# Reshaping a minibinder against a pyridoxamine 5'-phosphate oxidase domain protein

The starting design was a 63-residue minibinder, two helices followed by a loop-like tail, with no convincingly modelled position on its target, a pyridoxamine 5'-phosphate oxidase N-terminal domain-containing protein from Chloroflexota.

Target: MISGCTGNRTGMTEEVRRFLQKPLIARLSTVDKDGYPHTVPVWFDLDGDDVIFISVRDTLKIGHIQANPKGSVSIGGQNEDGGGYLIKGQLSIEEDPGDVWMKRLIYRYESGADAERDVASWAELDIVLIRLRPSRIVKVA

Starting binder: MKELTEEQKEARKEMRSFFLAIIDYLDFKSLNPETREIIINMYDEYVKEFGGDDDFDLKDFFI

In silico complex, binder last:
Amino acid sequence: MISGCTGNRTGMTEEVRRFLQKPLIARLSTVDKDGYPHTVPVWFDLDGDDVIFISVRDTLKIGHIQANPKGSVSIGGQNEDGGGYLIKGQLSIEEDPGDVWMKRLIYRYESGADAERDVASWAELDIVLIRLRPSRIVKVA
Amino acid sequence: MKELTEEQKEARKEMRSFFLAIIDYLDFKSLNPETREIIINMYDEYVKEFGGDDDFDLKDFFI
């Protein structure tokens, strides 16, 4: 048995987790009402083995998830990224009481005055969490 | 849903093209927060006036 057969496991291995510490722009795909993929750039972070995104509730991607929870995210894959992963799984919508995840994601991707300004301005928005529970993780670069 | 005149339908088409061009030519998440807020406010007025679109949502590129 070759011990290096890790490509199709559903778990968040240390290798994958280490790569995902980079605040890259993720590309989240949801399935629209006509069955087409709808793919948009999003910020991401990890909550244990799950991938967390934030979104304004009143957007197309939230409506898609409510109708069909299947989705995927692509993270990395450019030369300068040093790797890349495709993560498939089930999407769900959660509340973010106290804006805890919103603030966490803002400070992950921004700093200083820009981050403080976005924290203040986004607090007035109806922001929800998107949780991706991975069923399959594939190294693509 | 508000019934639109032919002139209003043409105006909607032009505004849709404007917002698609913003997505195509600007790195929206890299814009400073004040500029993003201005564009989002313009988009909110477009949605209020015309009801939005089934295949496009500028806010998907914001958050």

Every structure here, like every gain, loss or neutral result, was computed rather than measured. Each round modified the best design so far, called the reference.

## The C-terminal tail

Round 1 put D60W+I63W into the binder's tail, where neither original residue had an assignable partner. Predicted affinity fell. The binder's position remained uncertain, so no contacts could explain why.

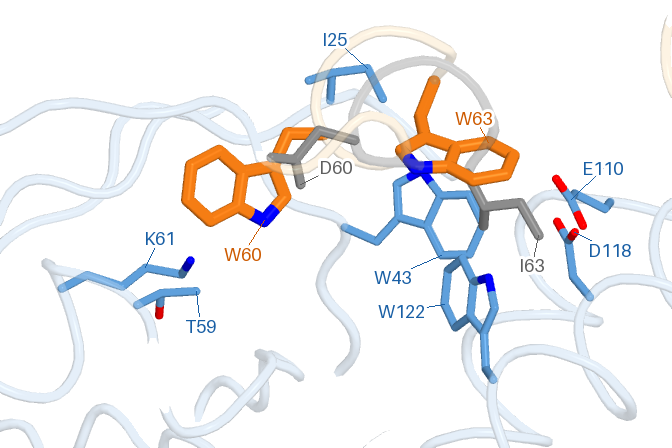
D60W+I63W near target W43, K61 and W122, with the old binder laid onto the new pose; old side chains are gray, new ones orange and target residues blue. Here and below, any dashes link polar atoms that lie close in one sampled model; the text follows the consensus of the predictions, so the two can differ.

Round 2 tried D55L+I63Q on the same unplaced tail. The variant was inferior by the score and again gave no pose worth interpreting.

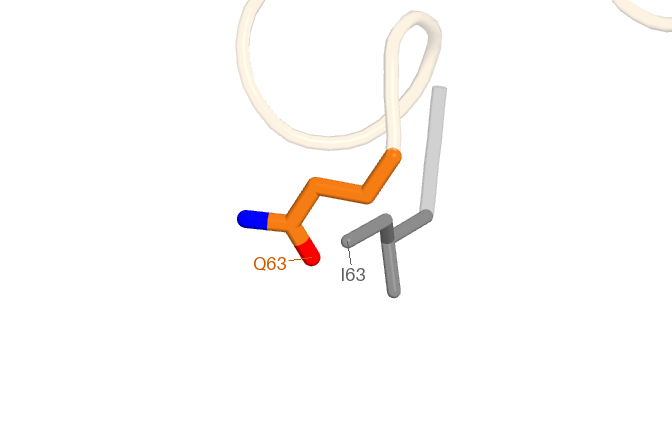
I63Q, with the old binder laid onto the new pose and no target residue close enough to draw.

Round 3 applied P33A+F61Y+I63A, still with no established contacts to lose. This was predicted to improve binding and became the reference. A clear pose emerged: binder A63 made a backbone-to-backbone hydrogen bond with target W43 and nestled against I54 and W122, while binder Y61 lay on target V40 and P41. In the second helix, A33 touched target D114 and R117, its backbone hydrogen-bonding to D114. A small final residue may let the main chain approach the target, though the three substitutions were never separated.

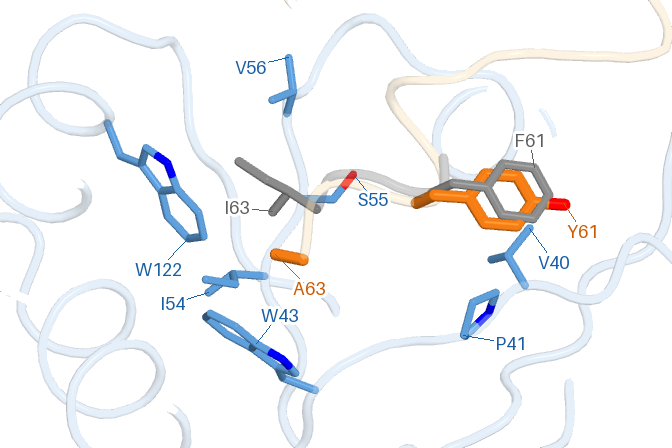
I63A+F61Y among target V40, P41, W43, I54 and W122.

Round 4 introduced A33H+D60Y+A63L, replacing both of those alanines and an aspartate that hydrogen-bonded to target H38 and salt-bridged to K61. Predicted affinity fell sharply, and the pose dissolved. Crowding at either alanine site or loss of the charge pair could have been responsible.

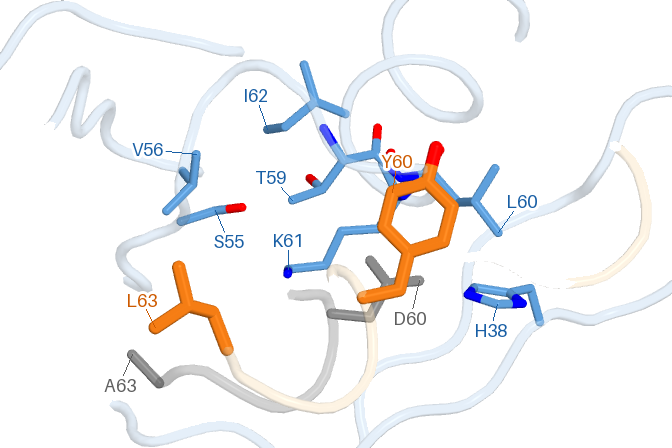
A63L+D60Y laid onto the earlier pose, near target H38, V56 and K61.

## The interhelical loop and the tail

Round 5 made K29I+I40L. Binder K29 rested on target P41 and V42, whereas I40 had no lasting partner. The predicted effect was positive, and both were kept. The new I29 also reached target I25 and W43, suggesting that a branched hydrocarbon suited this nonpolar patch better than lysine, although binder L40 may have helped from outside the interface. Elsewhere, binder A63 gained packing against target W43, while binder A33 and D57 each lost a hydrogen bond.

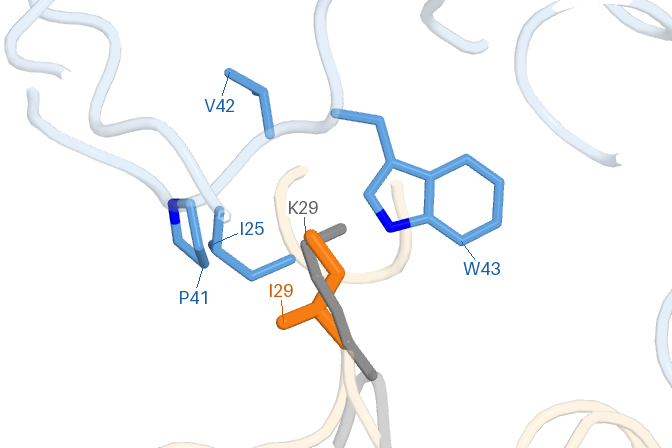
K29I beside target I25, P41, V42 and W43.

Round 6 combined A33H+K59Y+D60L. A33 sat against target D114 and R117, K59 grazed target T59 and K61, and D60 bonded to target H38 and K61. The result was far inferior by the score and could not be placed reliably. As in round 4, histidine at 33 coincided with removal of the aspartate, leaving both under suspicion.

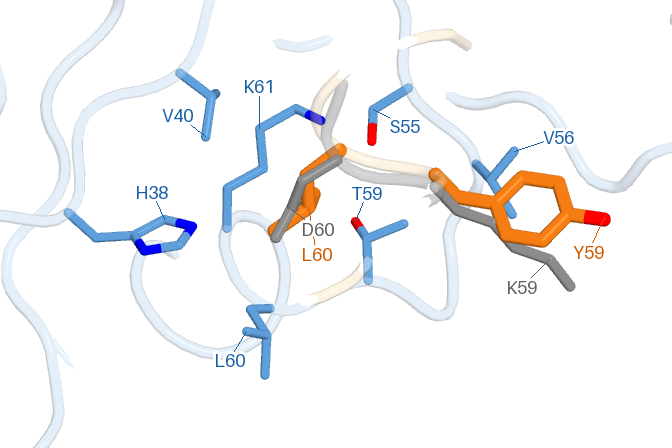
D60L+K59Y laid onto the earlier pose, near target H38, T59 and K61.

In round 7, I29E+E37W replaced the isoleucine on the nonpolar patch and a glutamate paired with target R117. The pair was expected to reduce affinity. No dependable pose remained, plausibly because a charge now faced a greasy surface and a salt bridge was gone.

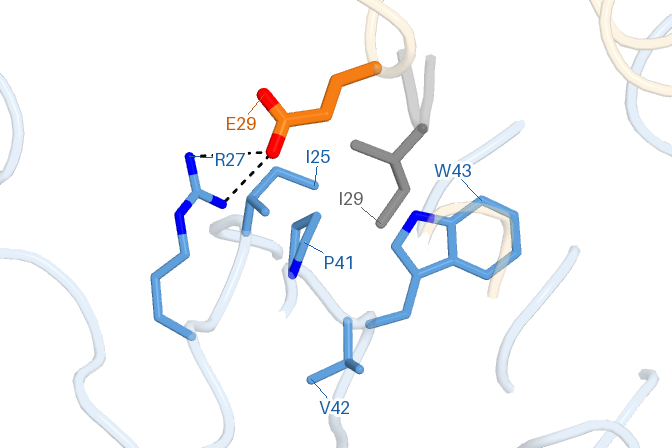
I29E near target I25, R27, P41, V42 and W43.

Round 8 tested D54E+F62L. Binder D54 brushed target L60, and F62 contacted target V56, W122 and L125. Predicted affinity rose, giving a new reference. Binder E54 remained marginal, L62 retained only target W122, and binder D60 lost its packing on target V40. These thinner contacts did not explain the gain.

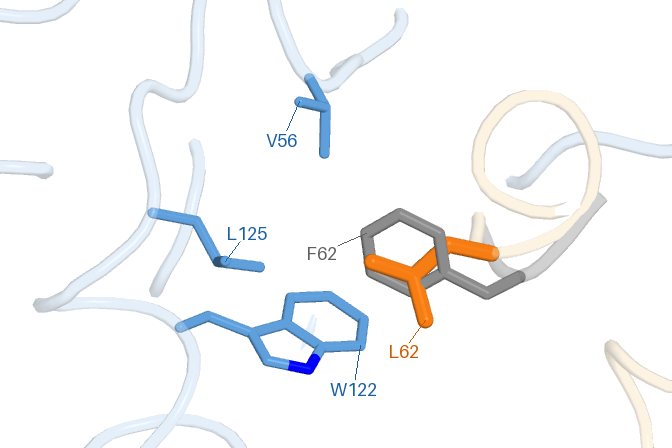
F62L with target V56, W122 and L125.

## Around target V56 and W122

Round 9 brought K59Y+A63S. K59 now leaned on target V56, and A63 sat among target W43, I54 and W122. The predicted effect was strongly negative, and the pose became uncertain. Serine is only a little larger than alanine, but its hydroxyl may have been costly to bury among nonpolar neighbours.

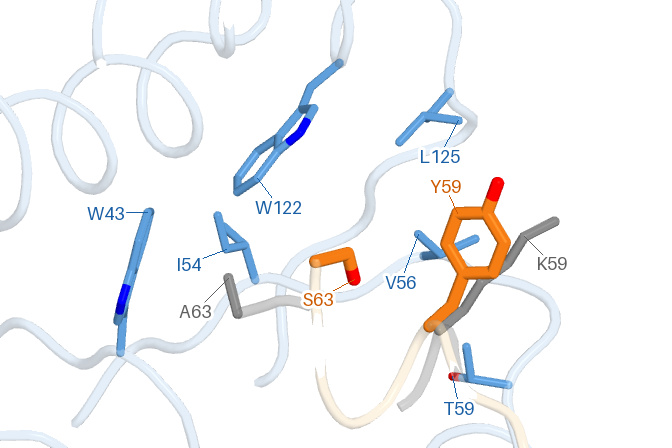
A63S+K59Y laid onto the earlier pose, near target W43, I54, V56 and W122.

Round 10, E34A+A63I, altered that same alanine and a glutamate lying against target R117. It was predicted to impair binding severely, with no trustworthy placement. The restored isoleucine was probably too bulky for the terminal niche, though trimming E34 could also have mattered.

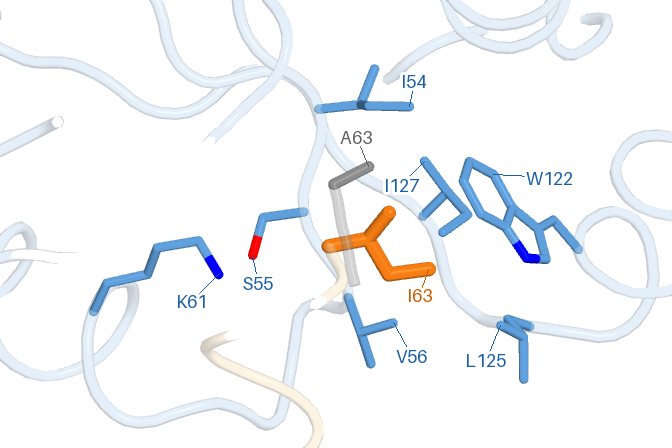
A63I near target I54, V56, W122 and L125.

Round 11 paired S17A+K59Y, changing a first-helix serine without persistent contacts and the lysine on target V56. This variant was superior by the score and was carried forward. Y59 spanned target V56 and L125, as a broad aromatic ring can, and binder D60 regained target V40. Tyrosine could therefore be accommodated, pointing to A63S as the likelier problem in round 9.

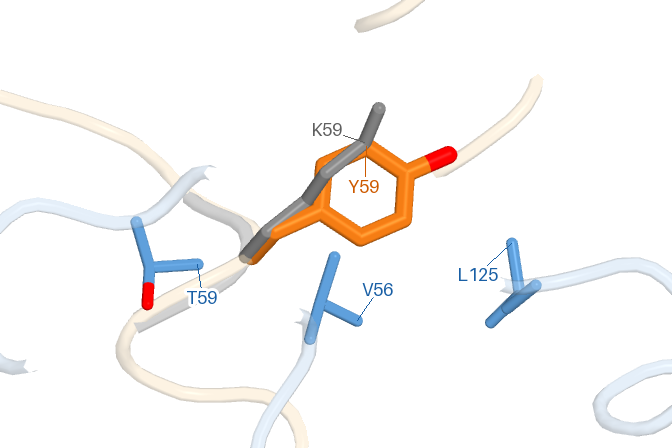
K59Y beside target V56, T59 and L125.

Round 12 made L20E+D44N+D57N. Of the old residues, only D57 consistently touched the target, at T59 and L60. The set was expected to enhance affinity and became the reference. N57 kept target T59 and hydrogen-bonded to the backbone of target D58, perhaps because an amide can donate where a carboxylate cannot. Binder D60 traded target H38 and V40 for T59. Binder E20 and N44 stayed off the interface, but indirect contributions remained possible.

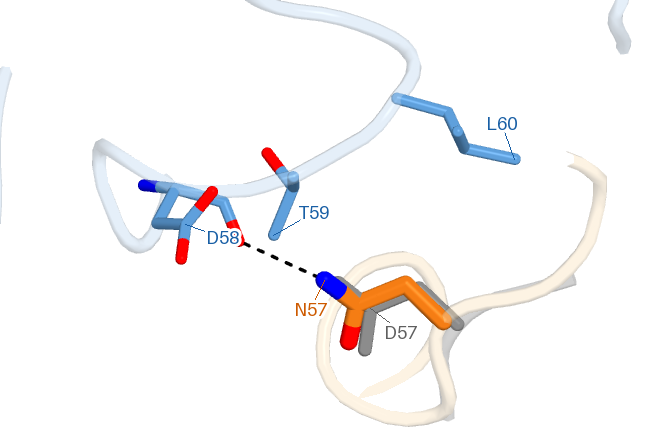
D57N alongside target D58, T59 and L60.

## The loops and the second helix

Round 13 introduced N32P+G52P in the binder's loops, where N32 skimmed target D114 and G52 had no regular partner. Predicted affinity was essentially unchanged, and the reference stood. The prolines were just as peripheral, which may explain why they were tolerated.

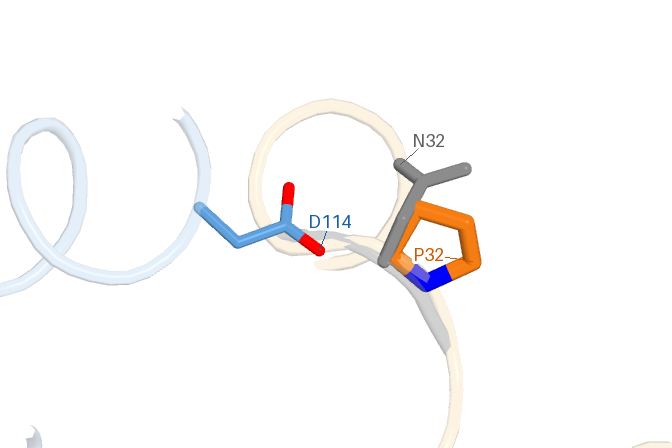
N32P next to target D114.

Round 14 used I29P+L62P, replacing the residues on the target's I25 patch and on its W122. Predicted affinity fell steeply, and no clear pose survived. Here proline replaced packing side chains and may also have bent the loops that presented them.

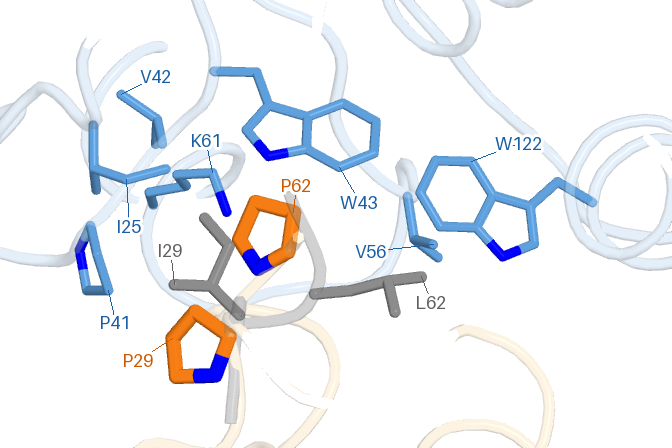
I29P+L62P laid onto the earlier pose, near target I25, W43 and W122.

Round 15 tried E34Y+A63D. E34 lay against target R117, and A63 occupied its niche beside target W43. The variant was much inferior by the score, although it kept a pose. Y34 still touched R117. D63 preserved the backbone hydrogen bond and gained a salt bridge to target K61, but stopped packing against W43 and W122, while binder I29 lost target I25. The added charge pair apparently could not repay the lost nonpolar contact.

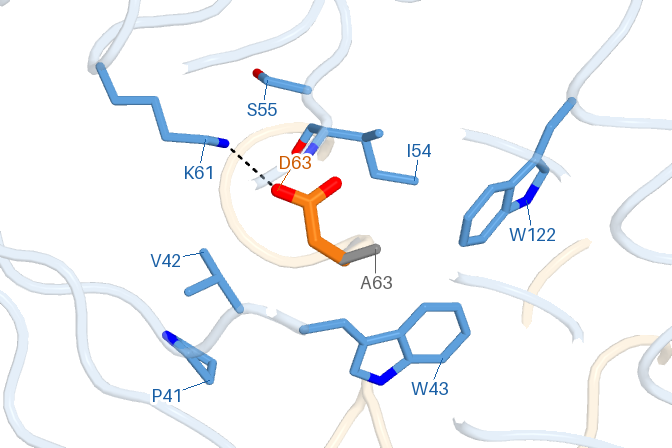
A63D among target W43, I54, K61 and W122.

In round 16, S30D+L62P changed a serine at the fringe of target I25 and the leucine on target W122. This was expected to reduce affinity greatly, and the binder had no settled position. L62P was the plausible culprit, being shared with round 14, but was never tested alone.

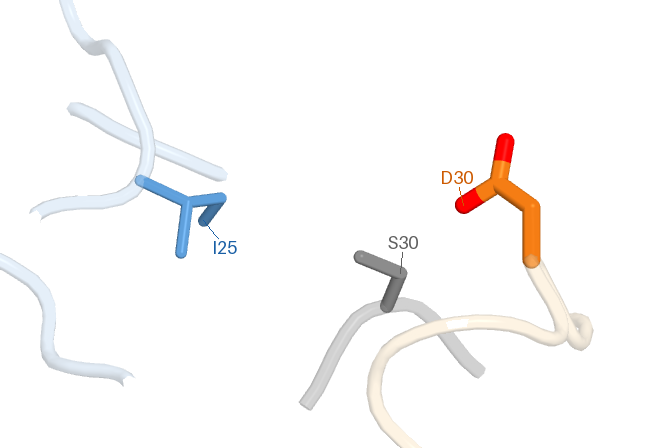
S30D laid onto the earlier pose, beside target I25.

Round 17 combined I29F+R36E. I29 covered the nonpolar patch, and R36 formed salt bridges with target E110 and D118. The predicted effect was heavily negative, leaving no credible pose. The charge reversal probably set acid against acids, and phenylalanine may have fitted the patch poorly.

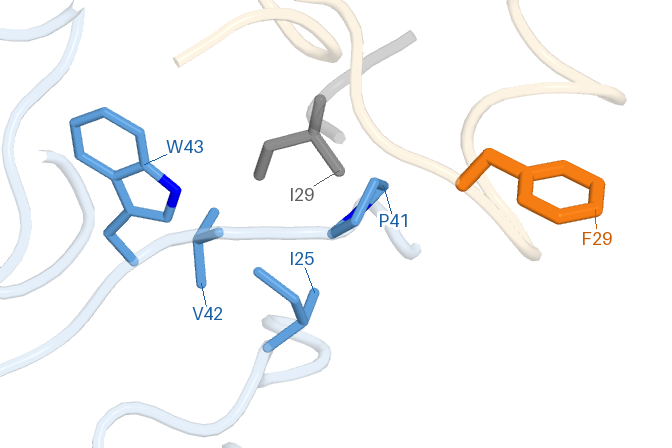
I29F laid onto the earlier pose, near target I25, P41, V42 and W43.

Round 18 made E37S+F56Y, where E37 paired with target R117 and F56 lightly touched target L60. Predicted affinity fell. S37 found no stable partner, Y56 remained marginal, and binder D60 lost its packing on target T59. The missing salt bridge seemed the simplest explanation, consistent with round 7.

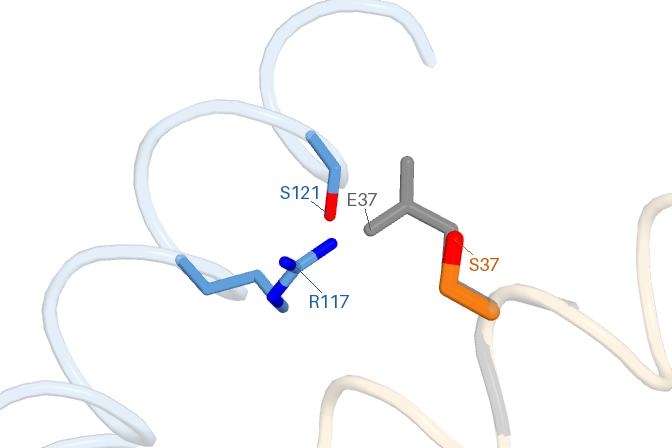
E37S with target R117 and S121.

## The whole interface

The best design came from round 12. It was far superior to the start by the score, had a confidently modelled interface, and carried S17A+L20E+K29I+P33A+I40L+D44N+D54E+D57N+K59Y+F61Y+F62L+I63A.

Final binder: MKELTEEQKEARKEMRAFFEAIIDYLDFISLNAETREIILNMYNEYVKEFGGDEDFNLYDYLA

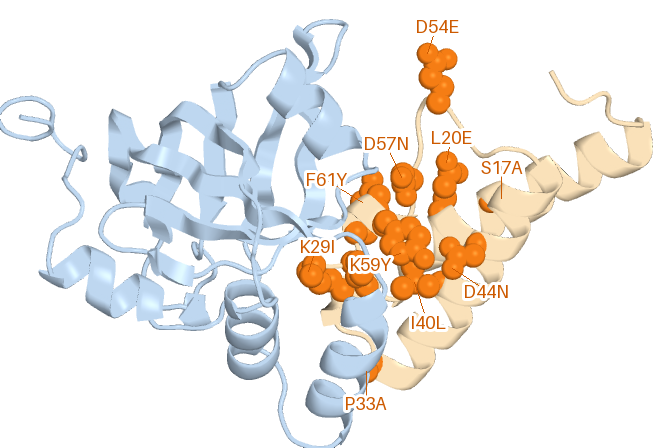
The final complex, with the target pale blue, the binder pale orange and side chains that differ from the start as orange spheres.

The predictions favored a binder tail ending in a small nonpolar residue, A63, with its backbone bonded to target W43. Before it, aromatic or aliphatic side chains at binder 59, 61 and 62 covered target V56, L125, V40, P41 and W122. An amide at 57 bonded to the target's backbone, and an aspartate at 60 paired with target K61. Beyond the tail, the favored binder placed isoleucine 29 on the nonpolar patch, kept 33 small, and matched charges with R36 against target E110 and D118, and E37 against target R117.

Because substitutions always came in groups, the cautions are inferences. The predictions argued against bulk or polarity at binder 63, against charge, proline or an aromatic ring at 29, against proline at 62, and against giving up the salt bridges at 36, 37 and 60.